Designing a small binder for a plant DUF7803 domain-containing protein

The binder covers one face of a helix in the target, a DUF7803 domain-containing protein from Pentapetalae, along with the loop just before it. This surface mixes aromatic side chains with charged and small residues.

Target sequence: MPLDLAKERASQLESETTTLDRRLILASGIEGAEGFRQRWSLHGRLTDTKKRLEALKQGLENRKNKDNITASIKALTTRKWFFW

Starting binder, 93 residues: SKVVDEFKKLLDEVKEAAKDDKNVKSVAKEALSEIQKILEDSGDDSDEVKKWLEAIDEFDDKVDKNDDDGSIIINLIDALKNLIKLFEKKDNN

Modelled complex:
């Protein structure tokens, strides 16, 4: 997945989290078993969205770490050439 | 009332058990079984209680089929708090 697409998907997931939180506030006023079912559904969606967001953030961090390691290897390799 | 006291005791037990994030499914299954028993033993056959028994049975099935533990305890606590409110209103009326 391209980096810009990954960042945009992370932003979309953060927006979905905000939307689900607002829906939970509205559902907090629904009494009885029906309110429980609606909040149960919303909490499940929120947990899933947060898991997807965390996985995406971890992937972005892993890319950053991989790029840093690659740059360090290239710098060390370039230094060897200069010293020879 | 006895029903309210039983639900309050169960809520405290769930909150304490949830501090150990292992066995969330086991804690939830035991608590859901207790909720069903308390509702059935209450002698209340109102449509409200019947709807709660149906919702709890559906949630119990979902816990069995789903490995997602992230919302189970939150929803269990939500159910217990709302059942306490329900029976507190009945006690006052």

On the target, the patch runs from Glu31 and Gly32 in the loop through Ala33, Phe36, Arg37, Arg39, Trp40 and His43. The binder meets it with its third helix (Trp52, Ala55, Glu58, Phe59, Lys62) and its fourth (Ser71, Ile74, Asn75, Asp78, Ala79, Lys89). Each trial alters the baseline, the best design so far, which at first is the starting binder. All structures and effects on binding here are computed rather than measured, and they may be mistaken.

1. What happens if the binder's glutamate 54 goes to isoleucine, glutamate 58 to arginine and lysine 89 to alanine? The variant is predicted to bind much more weakly. Two salt bridges disappear, from Glu58 to the target's Arg37 and from Lys89 to the target's Glu31, although Arg58 still lies against the target's Trp40. Position 54, which only grazed Arg37, now has no steady contact. Elsewhere, the binder's Asp68 gains a contact with the target's Thr47, and Ser71 loses one with the target's His43. The lost charge pairs are a likely cause, but this trial cannot separate the three changes.

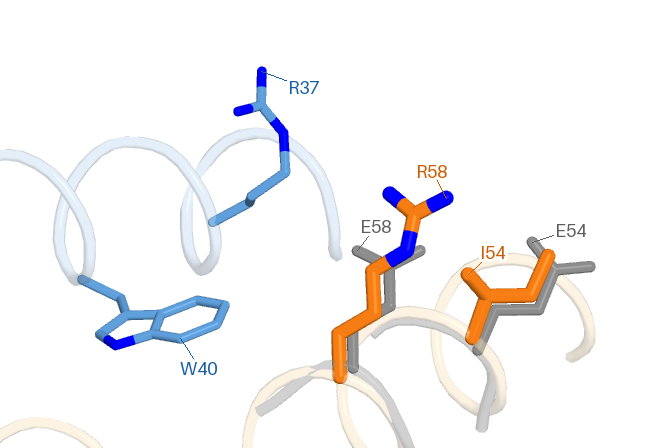
Glutamate 58 to arginine and glutamate 54 to isoleucine near the target's Arg37 and Trp40, with old side chains in gray, new ones in orange and target residues in blue. In every panel, a dashed line is a polar contact in that particular model; the text follows the consensus of the predictions, so the two can differ.

2. What does glutamate 58 to arginine do by itself? The modelled interface deteriorates sharply. Glu58 paired with the target's Arg37 and rested on Trp40, whereas Arg58 puts a positive charge close to that same arginine. Trading attraction for repulsion probably explains the loss, and this change alone could account for the previous result.

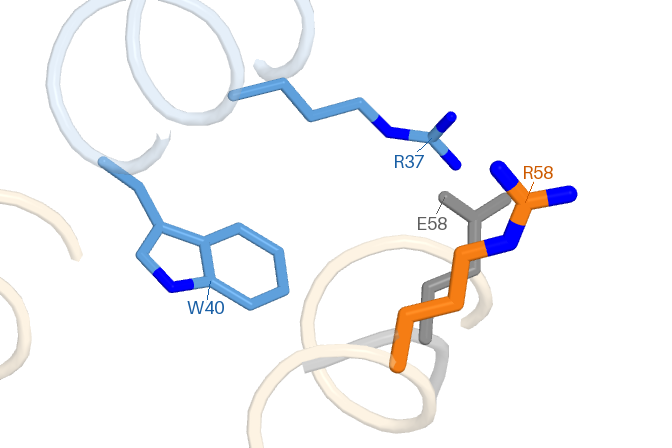
Glutamate 58 to arginine, beside the target's Arg37 and Trp40.

3. How does the binder respond to alanine 55 to aspartate? It is expected to be a far weaker binder, and no reliable bound arrangement emerges. The methyl group of Ala55 sat against the target's Phe36 and Arg37. An acid might seem a natural partner for the arginine, but it is larger than alanine and would probably have to shed water to fit beside the aromatic ring.

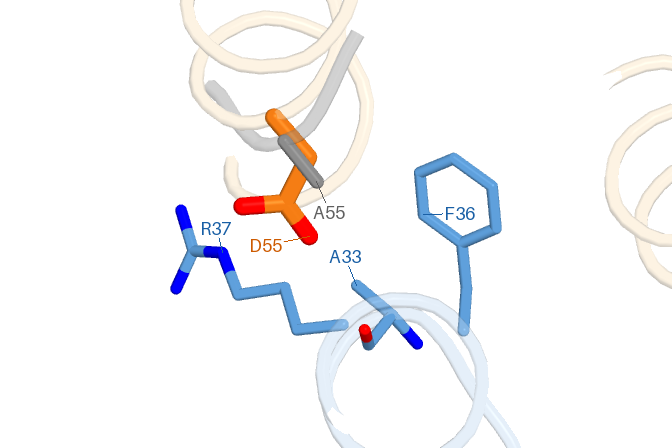
Alanine 55 to aspartate, laid onto the baseline pose near the target's Ala33, Phe36 and Arg37.

4. What about alanine 55 to lysine, with lysine 62 to asparagine and asparagine 75 to lysine? This design is far inferior by the score, and its position on the target is uncertain. In the baseline, Lys62 and Asn75 both touch the target's Trp40, and Asn75 also reaches His43. A lysine at 55 would bring a long, positive side chain up to Phe36 and Arg37, which is a plausible problem, though either of the other changes may contribute.

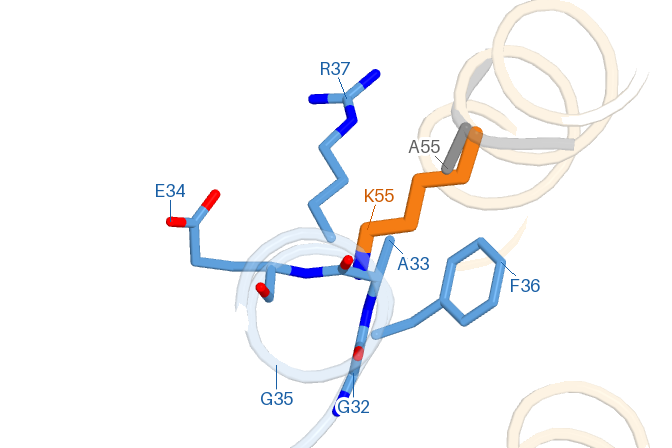
Alanine 55 to lysine, laid onto the baseline pose beside the target's stretch from Gly32 to Arg37.

5. How does alanine 55 to lysine fare alongside lysine 62 to leucine and lysine 89 to arginine? Predicted binding is again much weaker, with no dependable pose. The two companion changes look mild: leucine could lie on the target's Trp40, and arginine keeps the charge that paired with its Glu31. Suspicion therefore falls on Lys55, shared with the previous trial, although it is never tested alone.

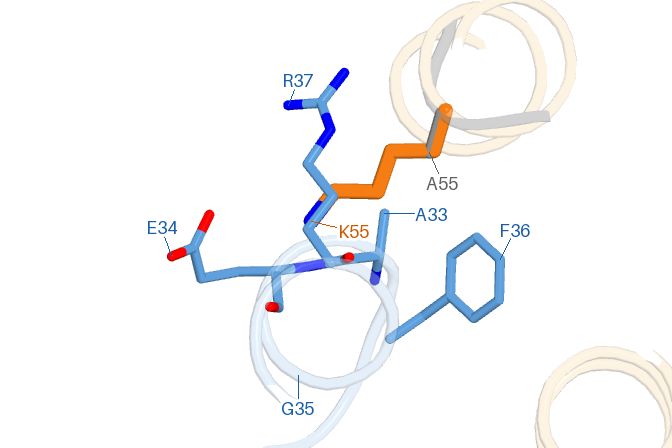
Alanine 55 to lysine, overlaid on the baseline pose with the target's Ala33 through Arg37.

6. What follows from asparagine 75 to serine? The score is essentially unchanged, and the baseline stays. The shorter serine keeps the contact with the target's Trp40 but no longer reaches His43, while the binder's Asp68 settles against the target's Thr47. The asparagine's amide appears to be dispensable.

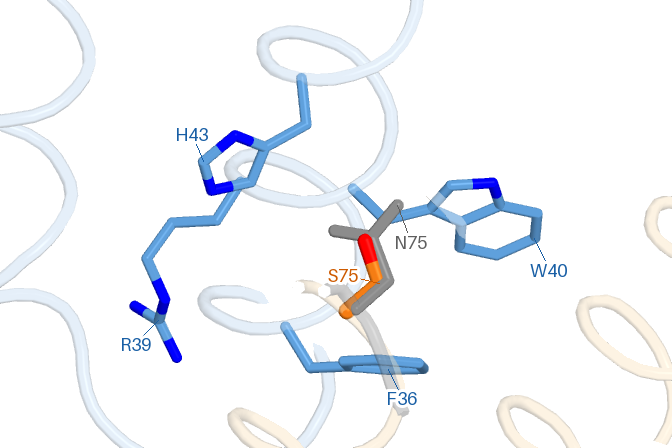
Asparagine 75 to serine, among the target's Phe36, Arg39, Trp40 and His43.

7. Suppose alanine 55 goes to aspartate while aspartates 68 and 78 both go to asparagine: what then? The design is expected to bind far more weakly and cannot be placed with confidence. Asp68, in a binder loop, only brushed the target's Gly44, Thr47 and Lys51, but Asp78 formed a salt bridge with its Arg39, which a neutral amide cannot do. Since Asp55 was already very damaging alone, little can be learned about the two asparagines.

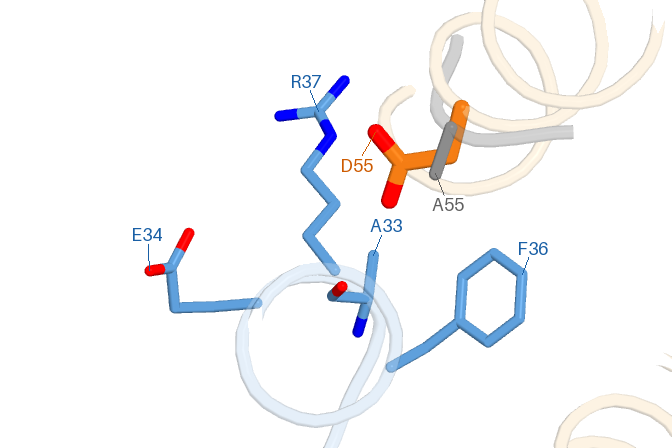
Alanine 55 to aspartate, laid onto the baseline pose near the target's Ala33, Glu34, Phe36 and Arg37.

8. What is the effect of alanine 79 to leucine? Predicted binding is about the same, so the change is not kept. Leucine rests on the target's Phe36, as alanine did. However, the binder's Ala55 loses its contact with that ring, and the bridge from Lys89 to the target's Glu31 drops out. The extra bulk seems to fit at the price of small shifts elsewhere.

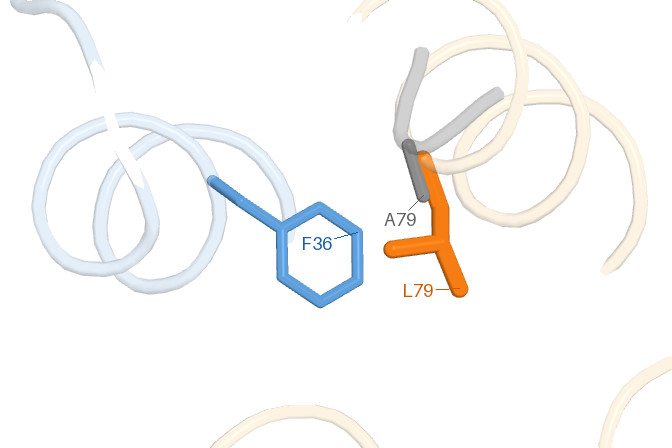
Alanine 79 to leucine, next to the target's Phe36.

9. What comes of tryptophan 52 to phenylalanine, glycine 70 to alanine and isoleucine 74 to arginine? The result is far inferior by the score, with no trustworthy model of the complex. Trp52 covered the target's Gly32, Ala33 and Phe36, Ile74 leaned on its His43, and Gly70 hardly met its Thr47. Shrinking one nonpolar contact and putting a charge on another could each be costly.

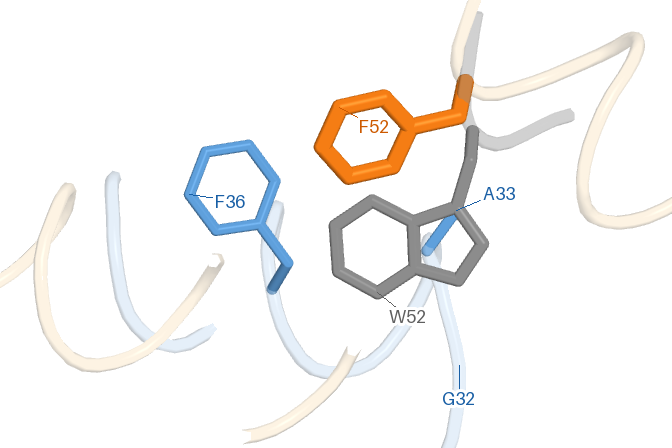
Tryptophan 52 to phenylalanine, laid onto the baseline pose over the target's Gly32, Ala33 and Phe36.

10. How does tryptophan 52 to glutamine do as a single change? The variant is expected to be a much weaker binder, and its pose is unresolved. The target's Gly32 and Ala33 have little side chain between them, so a broad, flat ring can lie close to the backbone and still reach Phe36. Flexible, polar glutamine presumably cannot cover that surface.

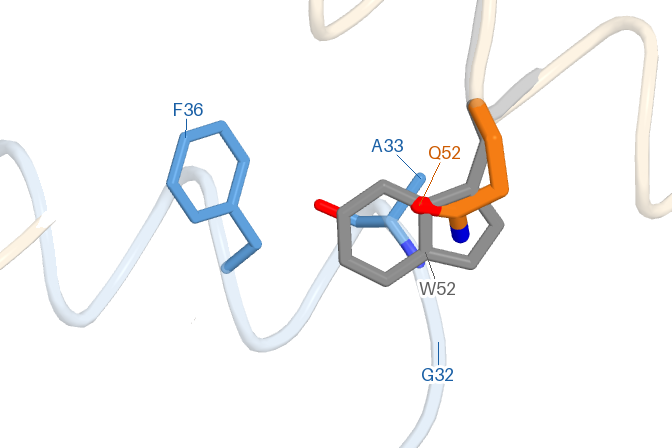
Tryptophan 52 to glutamine, overlaid on the baseline pose with the target's Gly32, Ala33 and Phe36.

11. Where do isoleucine 74 to glutamine, aspartate 78 to asparagine and asparagine 82 to histidine lead? The modelled interface deteriorates greatly, leaving no convincing pose. These changes put a polar group where Ile74 met the target's His43, remove the charge that paired with its Arg39, and place a ring at a position that only skimmed Arg39. The first two look more consequential, but none is isolated.

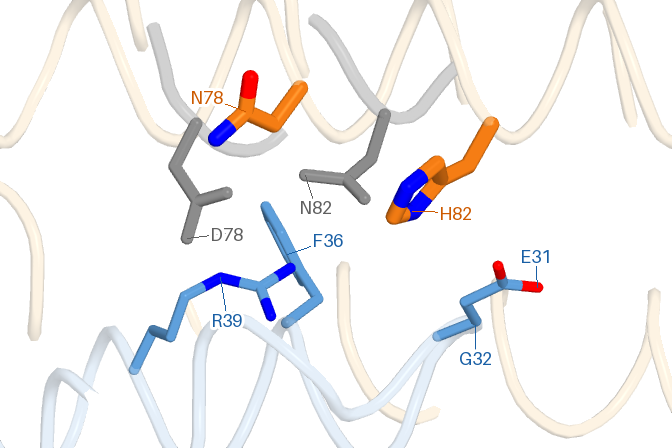
Asparagine 82 to histidine and aspartate 78 to asparagine, with the target's Glu31, Gly32, Phe36 and Arg39.

12. And tryptophan 52 to phenylalanine on its own? It is predicted to bind far more weakly, again without a settled pose. Phenylalanine is aromatic and nonpolar, so those properties are evidently not enough. With glutamine also faring badly, the likely requirement is the size and shape of tryptophan's double ring, which spans the target's Gly32, Ala33 and Phe36.

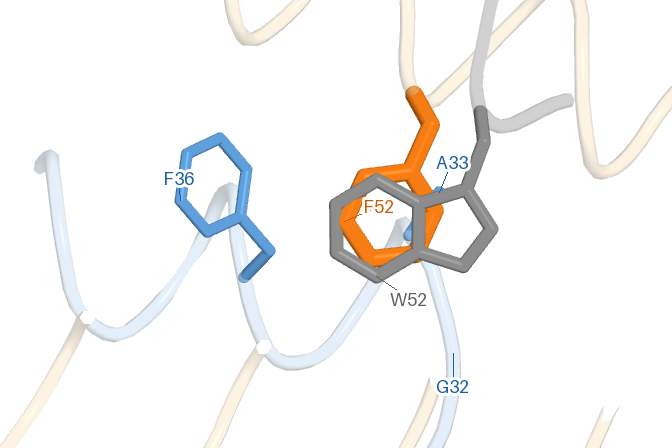
Tryptophan 52 to phenylalanine, set on the baseline pose beside the target's Gly32, Ala33 and Phe36.

13. What does serine 71 to asparagine bring? The design is predicted to bind more tightly and becomes the baseline. Serine simply touched the target's His43. Asparagine keeps that contact and adds hydrogen bonds to the backbone of His43 and to Thr47, probably because its amide reaches farther and can both donate and accept. The binder's Asp68 also comes to rest on Thr47. The gain arrives even though Asn75 leaves His43 and Lys89 loses its bridge to the target's Glu31.

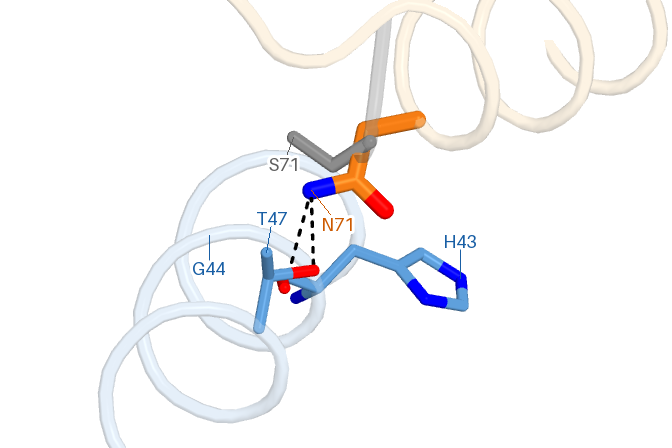
Serine 71 to asparagine, facing the target's His43, Gly44 and Thr47.

14. With Asn71 in place, what happens on changing glutamate 58 to aspartate, phenylalanine 59 to lysine and asparagine 75 to aspartate? The variant is far inferior by the score and has no reliable placement. All three original residues touched the target's Trp40. Phe59 also met Phe36, so a lysine there puts a charge between two aromatic rings, and the shorter Asp58 may struggle to reach the target's Arg37. Losing Phe59 is a reasonable suspect, but an unproven one.

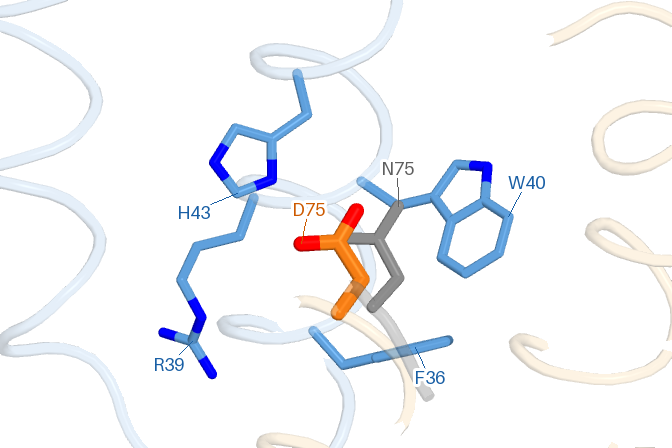
Asparagine 75 to aspartate, laid onto the baseline pose among the target's Phe36, Arg39, Trp40 and His43.

15. How do tryptophan 52 to tyrosine, lysine 62 to tyrosine and isoleucine 74 to arginine fare together? Expected binding is much weaker, and the pose is uncertain. The changes disturb contacts along the patch, with the target's Gly32, Ala33 and Phe36, its Trp40 and its His43, respectively. Tyrosine has a single ring, so the result fits the earlier ones at position 52, but it says little about positions 62 and 74.

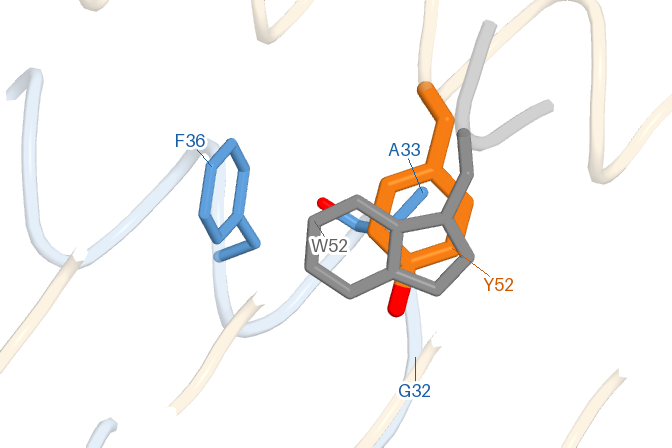
Tryptophan 52 to tyrosine, laid onto the baseline pose over the target's Gly32, Ala33 and Phe36.

16. What about lysine 51 to glutamate, lysine 62 to phenylalanine and asparagine 75 to serine? The modelled interface improves, and all three changes enter the baseline. Phe62 replaces a flexible, charged chain on the target's Trp40 with an aromatic ring. Glu51, like the lysine before it, only grazes the target's Ala33 and Arg37, though its charge may suit the arginine better. Ser75 now just brushes Phe36, Trp40 and His43. The binder's Asn71 trades its two hydrogen bonds for one to the backbone of Trp40, and Asp68 forms one with Thr47. Ser75 made little difference alone on the starting binder, which points toward the other two changes without singling out either.

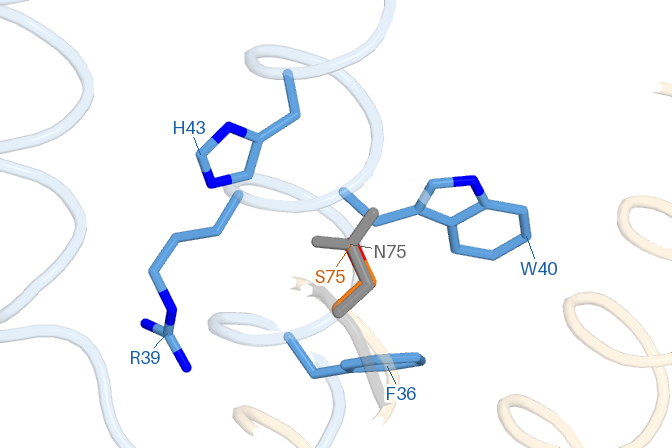
Asparagine 75 to serine, with the target's Phe36, Arg39, Trp40 and His43.

17. What results from valine 3 to threonine, phenylalanine 7 to leucine and glycine 70 to lysine? The design is level with the baseline by the score and is not carried forward. Positions 3 and 7, on the binder's first helix, make no steady contact with the target before or after. Lys70 comes near the target's Lys50, but the like charges bring no evident penalty, perhaps because flexible side chains at the rim can turn toward water.

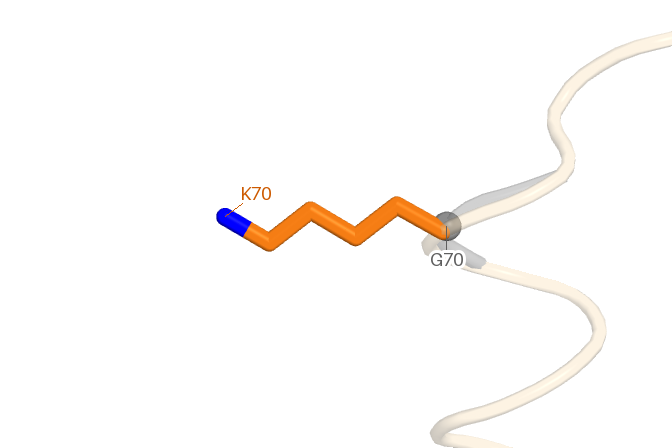
Glycine 70 to lysine, with no target residue close enough to be drawn.

18. What does aspartate 78 to valine do? The variant is expected to be a far weaker binder. Valine still touches the target's Arg39, but the salt bridge is gone. Contact alone apparently cannot replace the negative charge, an inference that also fits both earlier trials containing Asn78.

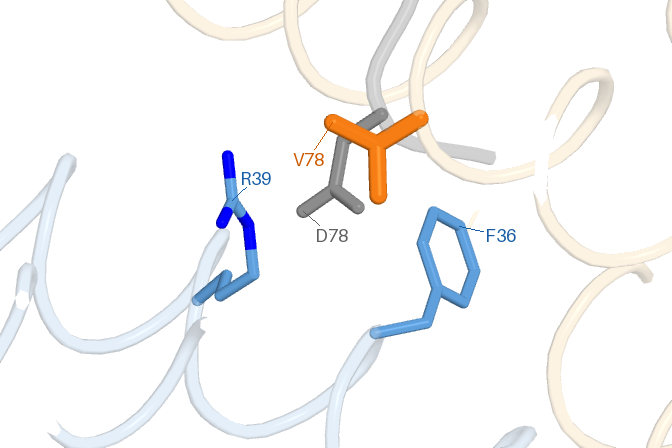
Aspartate 78 to valine, near the target's Phe36 and Arg39.

The best design overall comes from trial 16. It carries Glu51, Phe62, Asn71 and Ser75, is superior to the starting binder by the score, and has a confidently predicted interface.

Final sequence: SKVVDEFKKLLDEVKEAAKDDKNVKSVAKEALSEIQKILEDSGDDSDEVKEWLEAIDEFDDFVDKNDDDGNIIISLIDALKNLIKLFEKKDNN

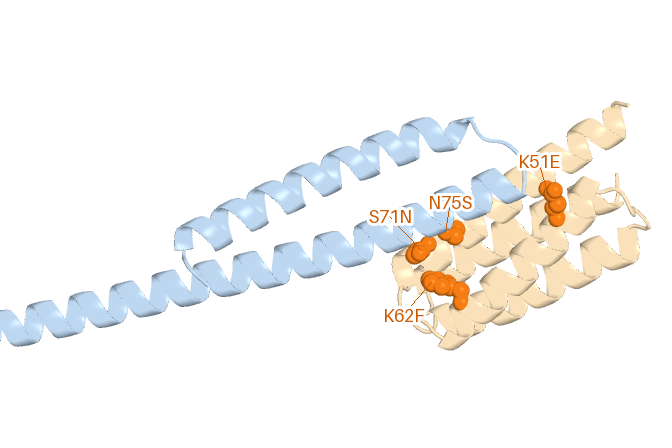
The whole final complex, with the target in pale blue, the binder in pale orange and the side chains that differ from the start as orange spheres.

For this target, the predictions favor a nonpolar center over Phe36 and Trp40. The binder supplies tryptophan at 52, lying across the target's Gly32, Ala33 and Phe36, and a small alanine at 55. Phe59 touches both target rings and Phe62 rests on Trp40, though neither is tested alone. Position 79 accepts alanine or leucine against Phe36.

Around that center, the predictions favor acids opposite the target's arginines: Glu58 for Arg37 and Asp78 for Arg39. The bridge from Lys89 to the target's Glu31 is present in the final model but looks less important, since it comes and goes without a clear cost. At the other end of the patch, asparagine at 71 is preferred to serine and hydrogen-bonds to the target's backbone, while Ile74 lies on the target's His43 and Asp68 bonds to its Thr47. Position 75 can be asparagine or serine. The changes to avoid, by these predictions, are a smaller side chain at 52, a charged one at 55, a positive charge at 58 and loss of the acid at 78.